# Substitutions in a nanobody against a tetratricopeptide repeat protein

The nanobody covers a surface built from neighbouring helices of a tetratricopeptide repeat protein. Hydrophobic side chains and asparagines line a recess between the helices, while the C-terminal helix alongside presents a mixture of charged, polar and aliphatic residues.

The target sequence is: MANQYGNLGNLYLTRGDLKAAEEMYKKSLAINEELGRKEGMANDYGNLGILYETCGDLKAAEEMYKKSLAIFTTFGNKDMIKKIKSLMEELENLRKVK

The starting nanobody is: EVQLLESGGGLVQAGDSLRLSCAASGRTSSIKAMGWFRQAPGKEREFVAAIRWRSGKTYYADSVKGRFTISRDNAKNTVYLQMNSLKPEDTAIYYCAAIVYYSWGGIEEESEYAYWGQGTQVTVSS

Structure prediction before any mutation:
Amino acid sequence: MANQYGNLGNLYLTRGDLKAAEEMYKKSLAINEELGRKEGMANDYGNLGILYETCGDLKAAEEMYKKSLAIFTTFGNKDMIKKIKSLMEELENLRKVK
Amino acid sequence: EVQLLESGGGLVQAGDSLRLSCAASGRTSSIKAMGWFRQAPGKEREFVAAIRWRSGKTYYADSVKGRFTISRDNAKNTVYLQMNSLKPEDTAIYYCAAIVYYSWGGIEEESEYAYWGQGTQVTVSS
Repeated sequence: MANQYGNLGNLYLTRGDLKAAEEMYKKSLAINEELGRKEGMANDYGNLGILYETCGDLKAAEEMYKKSLAIFTTFGNKDMIKKIKSLMEELENLRKVK
Repeated sequence: EVQLLESGGGLVQAGDSLRLSCAASGRTSSIKAMGWFRQAPGKEREFVAAIRWRSGKTYYADSVKGRFTISRDNAKNTVYLQMNSLKPEDTAIYYCAAIVYYSWGGIEEESEYAYWGQGTQVTVSS
């Protein structure tokens, strides 16, 4: 169920419906939190980070990426750590432009 | 859905320059990054260069650093690859590719690119 909401979030992002995308990612997060699925929550934080960055809210994006990174670091997930750090690098690049 | 169209390939001599273009159409607002990959005869396709769409940050394979420059024209949804000091080992089919904004993937990882052009041949004779 949570994965399906994450997939819908990606679909809405592709369509440019940012509000619907946020709702789907937050529903996924709520389910993963209720079920104690920490790595699922980290995925949701990462997706919310991308959403907020797309909206131009770089502070909110950074907060989400930090939460995602903390969880993946705790689990030792090297592949996901690399991906989140790449997202955070782009966020910092965006700050230099603005 | 995004469509990519490369142009500018051709036959040149070693030391020459060549400029490739890649125009994006369709849902171009979904593009996070655009880049170039190349495949020489008998070799695996390899990363060449990429540019992040919003930040303008550029990335290059070590083999082309200092010789190739990637740039963009966001108004035209087009990226360019300026290839200077060409060598015979640069001979390859050059593919334009794009990453969508919901992707987490690294800029140099081929599997993260969702959209691909048909490729343009670059041949460098000695």

Numbering runs sequentially along each chain and follows no antibody scheme. All structures and effects on binding described here are computed predictions, not measurements.

At the outset, the binder's CDR3 places Trp104 in the recess, against target residues including Ile50, Phe72, Met80 and Ile84, with a hydrogen bond to Asn47. CDR2 lies along the target's C-terminal helix, around Glu90, Asn93 and Leu94. Each new design is made from the best one so far, which we call the working design.

## Design 1: R52Y

Adding R52Y to the binder is expected to make binding tighter. In CDR2, Arg52 hydrogen-bonds to target Ser86 and forms a salt bridge with target Glu90 while lying against it. Tyrosine keeps only the packing against Glu90. The contacts do not readily explain the gain, though a rigid ring may cover this part of the helix at less entropic cost than a flexible arginine. Tyr52 is carried forward.

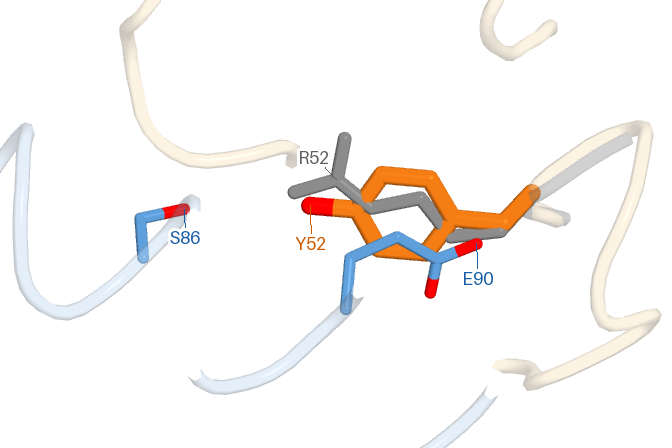
R52Y beside target Ser86 and Glu90, with the old side chain in gray, the new one in orange and target residues in blue. Here and below, any dashes link polar atoms that lie close in one sampled model; some don't hold up in repeat predictions, and the text doesn't count them.

## Design 2: G105N

G105N, compared with the working design, is predicted to reduce affinity sharply. Gly105 follows the tryptophan in CDR3 and just grazes target Lys83 and Ser86. With asparagine there, the binder cannot be placed reliably on the target. There may be little room for a side chain, or the loop may need a backbone conformation that glycine adopts most easily. Gly105 stays.

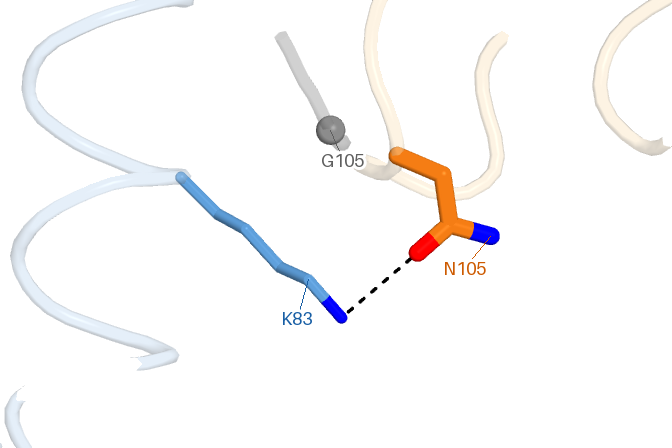
G105N with target Lys83.

## Design 3: R54I and S55T

If the binder is given R54I and S55T, it is predicted to bind the target far worse. In CDR2, Arg54 hydrogen-bonds to the backbone of target Glu53 and leans on Leu94, while Ser55 hydrogen-bonds to target Glu90 and touches Asn93. The variant has no dependable pose. Adjacent beta-branched residues could strain the turn or disturb those bonds, but we cannot divide the blame, and the pair is dropped.

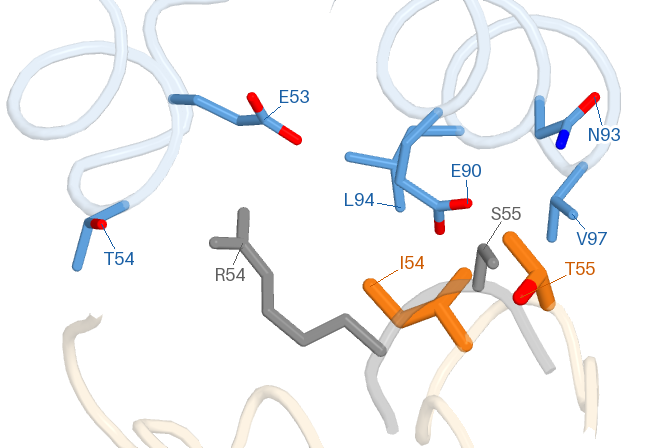
R54I and S55T among target Glu53, Thr54, Glu90, Asn93, Leu94 and Val97.

## Design 4: Y52L and G106Q

Adding Y52L and G106Q is expected to make binding much weaker. Leucine replaces the flat ring resting on target Glu90, and glutamine adds bulk where CDR3 skims target Ser86. No trustworthy complex emerges. Either substitution could spoil the fit against the helix, and neither is kept.

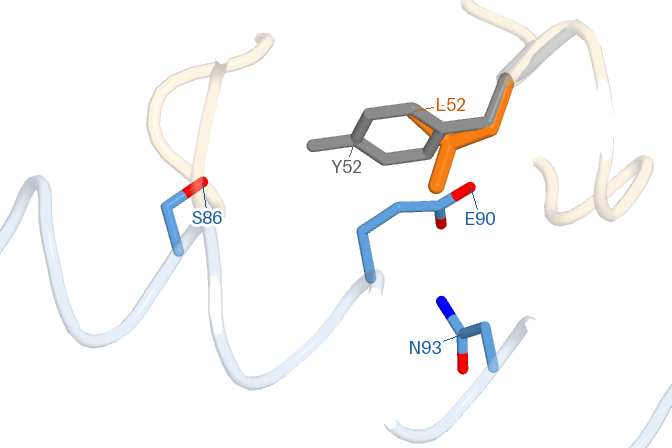
Y52L overlaid on the earlier design's pose, near target Ser86, Glu90 and Asn93.

## Design 5: Y102D and W104Y

Y102D with W104Y is predicted to lower affinity greatly relative to the working design. In CDR3, Tyr102 touches target Asn10, and Trp104 fills the recess while hydrogen-bonding to target Asn47. The new contacts are uncertain, because the variant finds no convincing position. Tyrosine probably fills the recess less well than tryptophan, and aspartate trades an aromatic surface for a charge, so both could contribute. The working design is unchanged.

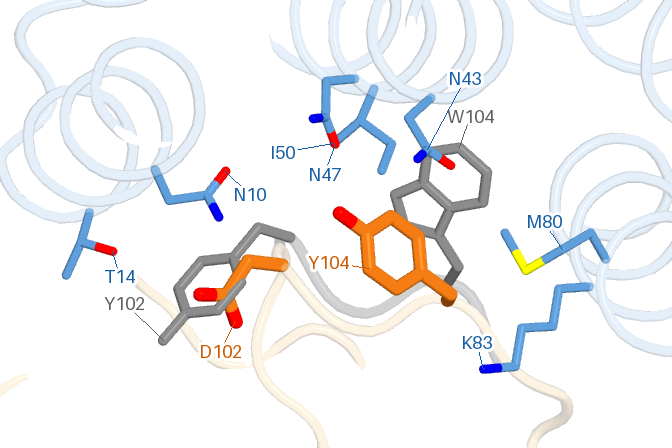
Y102D and W104Y overlaid on the earlier pose, with target Asn10, Thr14, Asn43, Asn47, Ile50, Met80 and Lys83.

## Design 6: Y52E

Given Y52E, the nanobody is expected to bind far worse. The ring against target Glu90 becomes a carboxylate, and the binder loses its well-defined placement. Repulsion between the glutamates is the natural inference, especially as both arginine and tyrosine are accommodated here. Tyr52 remains.

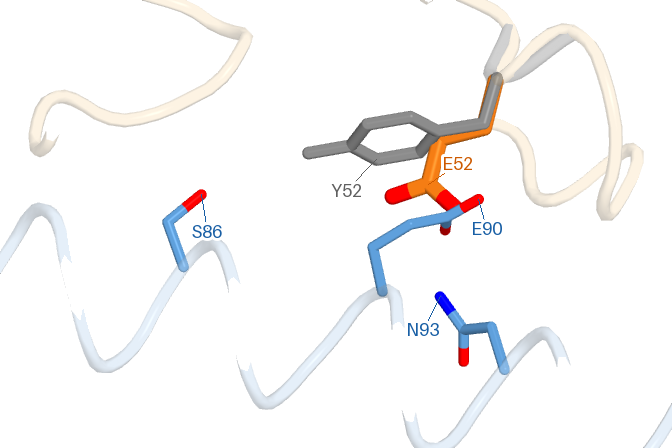
Y52E superposed on the earlier pose, beside target Ser86, Glu90 and Asn93.

## Design 7: S55P

Introducing S55P severely weakens predicted binding. Ser55 hydrogen-bonds to target Glu90 and sits against Asn93, whereas the proline variant gives no reliable arrangement to inspect. Proline has neither a hydroxyl nor a backbone NH to donate, and it restricts the backbone, so it may both remove the bond and distort the CDR2 turn. We keep the serine.

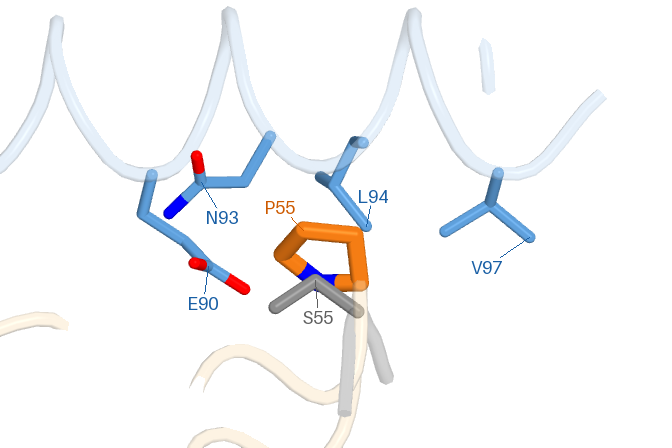
S55P overlaid on the earlier pose, with target Glu90, Asn93, Leu94 and Val97.

## Design 8: R54T

Compared with the working design, R54T is predicted to cause a large loss of affinity. The binder's Arg54 reaches the backbone of target Glu53 and also lies against Leu94. With threonine, the docking becomes uncertain. This short, polar side chain probably cannot reach the backbone and offers too little hydrophobic surface in exchange. It is not adopted.

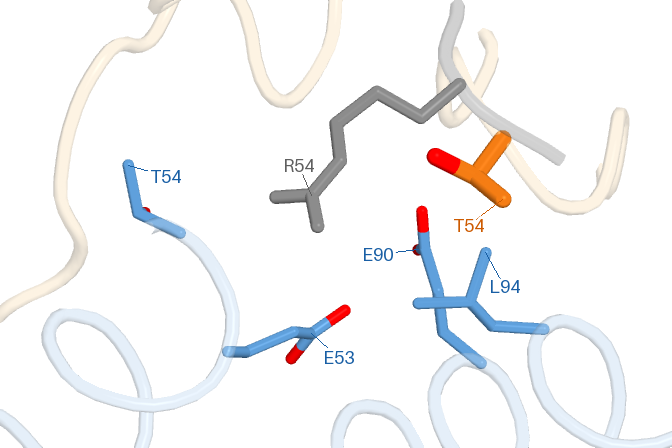
R54T in the binder, near target Glu53, Thr54, Glu90 and Leu94.

## Design 9: I107V

If the binder is given I107V, it is predicted to bind the target better. Neither isoleucine nor valine at this CDR3 position makes a persistent contact with the target, so the contacts offer no explanation. Trimming the side chain may let the loop settle more comfortably against the body of the nanobody. Val107 joins Tyr52 in the working design.

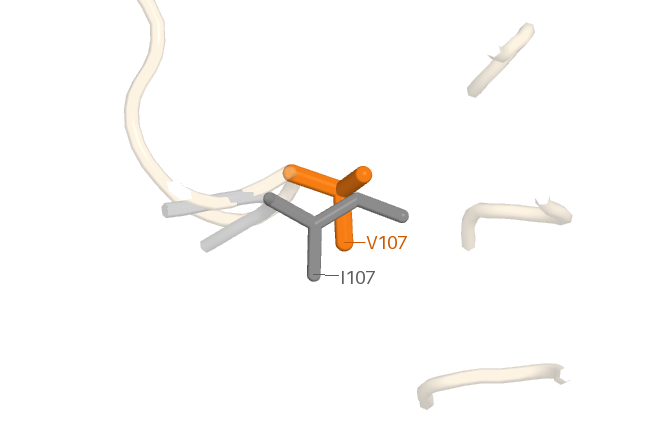
I107V, with no target residue near enough to be drawn.

## Design 10: S55T

Adding S55T is expected to make binding weaker. Threonine keeps the serine's contacts with target Asn93 and Leu94 and reaches Val97 as well, but loses the hydrogen bond to Glu90. Next door, the binder's Arg54 gives up its bond to the backbone of target Glu53, while its Lys32 gains a salt bridge to target Glu90.

The extra methyl group seems to unsettle the hydrogen bonding of CDR2, at a cost the new contacts do not repay. Ser55 is retained.

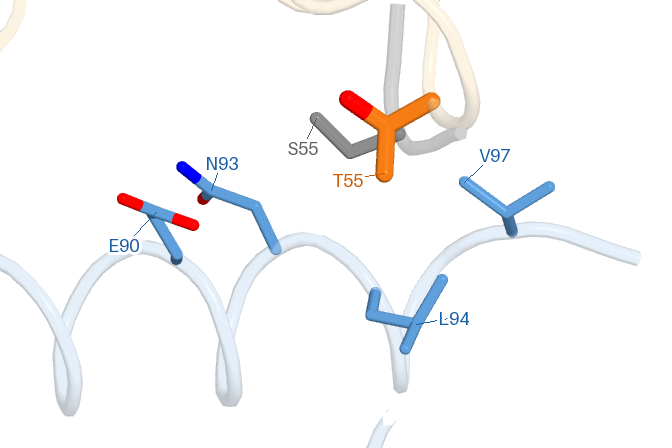
S55T alongside target Glu90, Asn93, Leu94 and Val97.

## Design 11: R27Q

R27Q is predicted to leave affinity about where the working design has it. In CDR1, Arg27 rests against target Thr14 and Arg15, which brings positive charges close together. Glutamine removes that repulsion but only brushes Thr14. The electrostatic relief and the lost packing may roughly cancel, and the working design keeps Arg27.

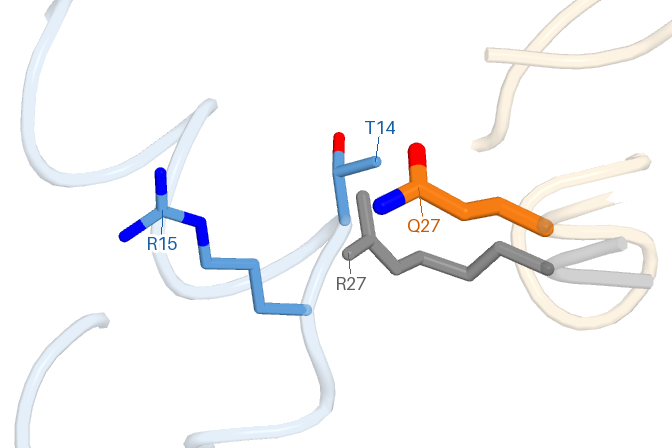
R27Q next to target Thr14 and Arg15.

## Design 12: S55P and W104L

With S55P and W104L, the nanobody is predicted to bind far worse. The pair removes the serine that bonds to target Glu90 and the indole that bonds to target Asn47, and no credible pose remains. Leucine is hydrophobic, but it is much smaller than tryptophan and has no side-chain donor. Since S55P is already very damaging alone, we cannot tell what the leucine costs. Both are discarded.

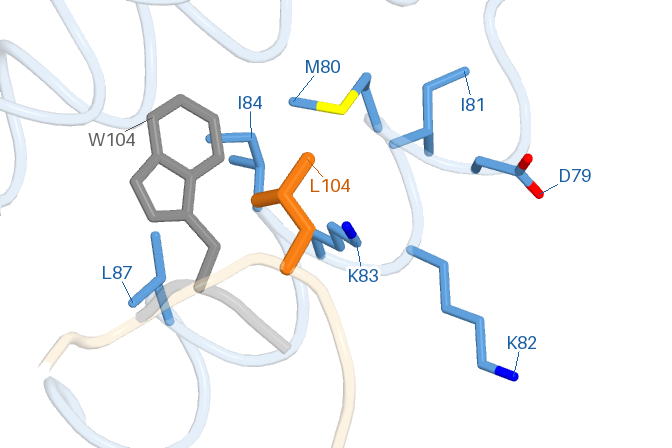
W104L overlaid on the earlier pose, with target residues Asp79 through Ile84 and Leu87.

## Design 13: Y101R and W104H

Adding Y101R and W104H is expected to weaken binding greatly. In CDR3, Tyr101 lies against target Leu13 and hydrogen-bonds to its backbone. Arginine would bring a charge to that hydrophobic contact, while histidine at 104 would put a small, polar ring in the recess. Either could explain why the binder no longer docks convincingly, and neither goes forward.

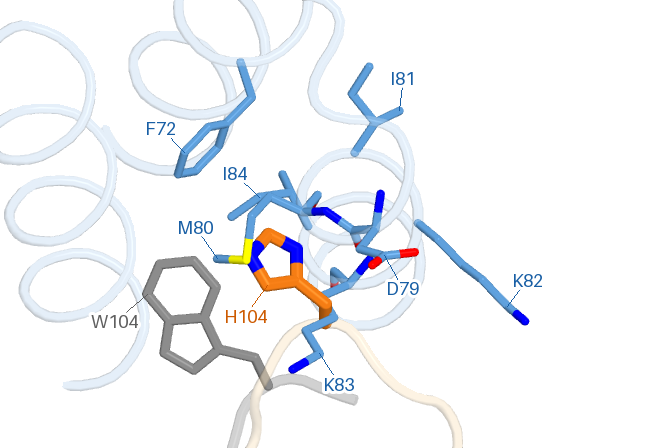
W104H superposed on the earlier pose, with target Phe72 and Asp79 through Ile84.

## Design 14: Y59F and Y101H

Against the working design, Y59F with Y101H is predicted to reduce affinity steeply. Phenylalanine lacks the hydroxyl with which Tyr59, in CDR2, can bond to target Glu89. Histidine at 101 is shorter than tyrosine and may miss the backbone of target Leu13. The pose is too uncertain to check either idea, but keeping both positions aromatic is apparently not enough. Both tyrosines stay.

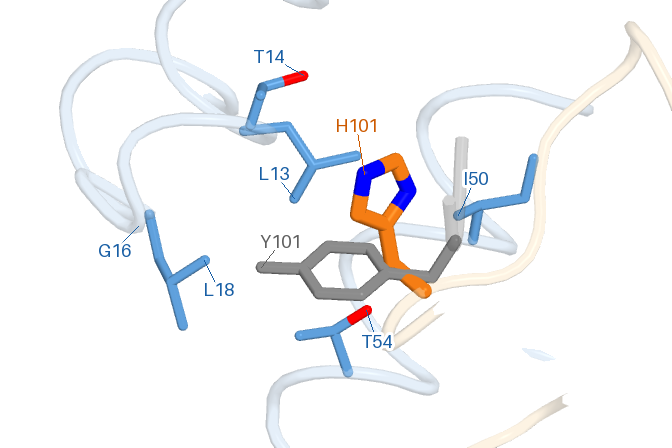
Y101H with target Leu13, Thr14, Gly16, Leu18, Ile50 and Thr54.

## Design 15: Y52R and G105S

If the binder receives Y52R and G105S, it is expected to bind much worse. The ring on target Glu90 reverts to arginine, a side chain appears near target Lys83 and Ser86, and the complex becomes ill-defined. Arg52 supports an interface in the starting design, so suspicion falls on losing the glycine, as with G105N, although G105S is not tested alone. The pair is set aside.

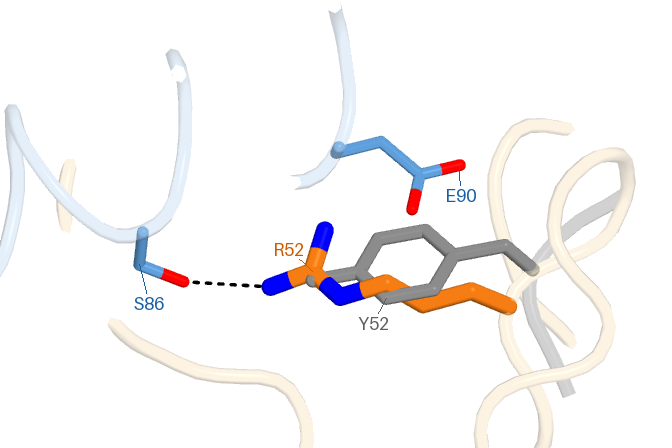
Y52R beside target Ser86 and Glu90.

## Design 16: Y52E

Adding Y52E to the binder, which now carries Val107, makes predicted binding far weaker. The tyrosine's contact with target Glu90 is removed, and again no reliable pose results. The substitution in CDR3 evidently does not offset what looks like charge repulsion at CDR2. Tyr52 is kept.

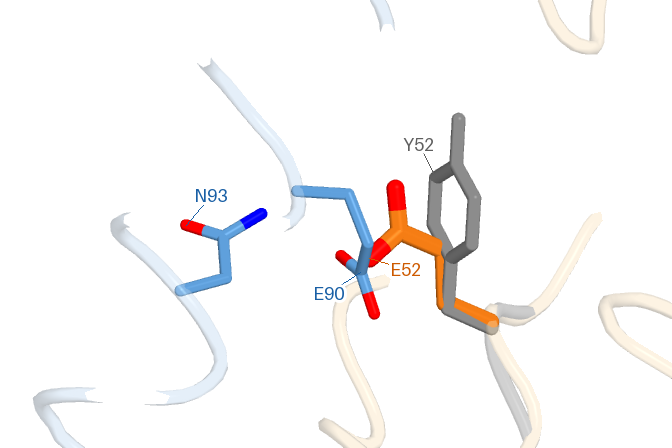
Y52E overlaid on the earlier pose, near target Glu90 and Asn93.

## Design 17: R54H and G105H

R54H with G105H is predicted to fall far below the working design in affinity. Histidine at 54 lacks the arginine's reach toward the backbone of target Glu53, and histidine at 105 puts a ring where glycine passes close to target Lys83 and Ser86. The variant cannot be positioned with any certainty. This fits a need for glycine at 105, though either substitution may be responsible, and neither is retained.

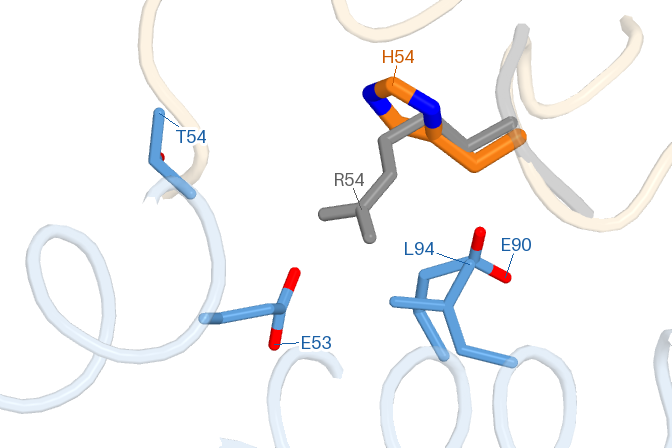
R54H superposed on the earlier pose, with target Glu53, Thr54, Glu90 and Leu94.

## Design 18: E108Y and E110P

Given E108Y and E110P, the nanobody is predicted to bind better. Neither CDR3 position holds a lasting contact with the target before or after. Elsewhere, the binder's Arg27 no longer has its charge close to target Arg15.

Proline may stiffen the loop, and removing the glutamates may ease the approach to a surface with acidic residues of its own. These are inferences, and neither substitution can take the credit alone. Both enter the working design.

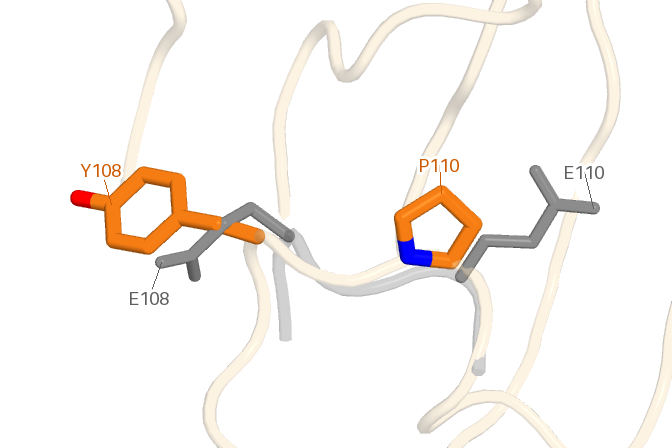
E108Y and E110P, with no target residue close enough to be shown.

## Design 19: R54I and I99G

Adding R54I and I99G is expected to make binding tighter. Ile54 gives up the arginine's hydrogen bond to the backbone of target Glu53, but keeps the contact with Leu94 and extends it to Val97, an aliphatic patch well suited to isoleucine. Position 99, at the base of CDR3, has no sustained target contact as either residue.

The pose also shifts. The binder's Lys32 now meets target Thr54, its Tyr101 meets target Thr14, and its Tyr102 meets target Glu53. In exchange, Ser55 leaves target Leu94, and Tyr59 loses both its packing and its hydrogen bond with target Glu89.

Glycine may give CDR3 the freedom to reseat. R54I fares very badly alongside S55T in an earlier background, so its value may depend on context, and the gain belongs to the pair. Both are carried forward.

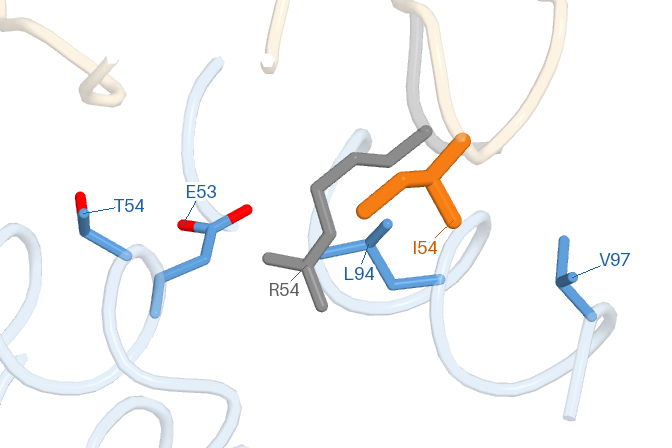
R54I in the binder, with target Glu53, Thr54, Leu94 and Val97.

## R52Y, R54I, I99G, I107V, E108Y and E110P together

Design 19 is the best overall. It is predicted to bind far better than the starting nanobody, and its interface is modelled with confidence.

Its sequence is: EVQLLESGGGLVQAGDSLRLSCAASGRTSSIKAMGWFRQAPGKEREFVAAIYWISGKTYYADSVKGRFTISRDNAKNTVYLQMNSLKPEDTAIYYCAAGVYYSWGGVYEPSEYAYWGQGTQVTVSS

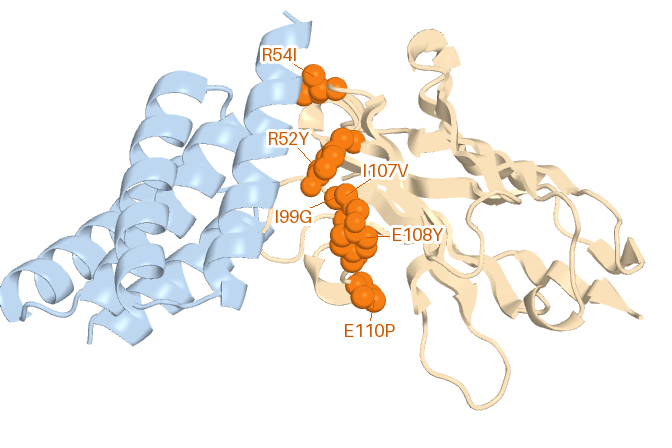
The whole final complex, with the target in pale blue, the binder in pale orange and the side chains that differ from the start as orange spheres.

## What this target wants from a binder

The predictions favor a large aromatic residue with a hydrogen-bond donor in the recess. In the final complex, the binder's Trp104 lies against target Gly46, Ile50, Met80, Lys83 and Ile84 and bonds to Asn47. Tyrosines extend this surface, with Tyr101 on target Leu13, Thr14 and Thr54, and Tyr102 on target Glu53, Thr54, Glu90 and Leu94. Every design replacing one of these aromatics is predicted to bind far worse, although each carries a second substitution.

Along the target's C-terminal helix, the favored CDR2 has tyrosine at 52 to cover target Glu90 and serine at 55 to hydrogen-bond to it. Binder position 54 can use arginine to reach the target backbone or, in company with Gly99, isoleucine to cover target Leu94 and Val97.

The predictions argue against an acid at binder position 52, threonine at 54, and proline or threonine at 55. They also favor leaving Gly105 without a side chain and, on thinner evidence, Gly106. With those features in place, the CDR3 positions that make no lasting target contact are worth varying, since Val107 and the combination of Tyr108 and Pro110 both improve predicted binding.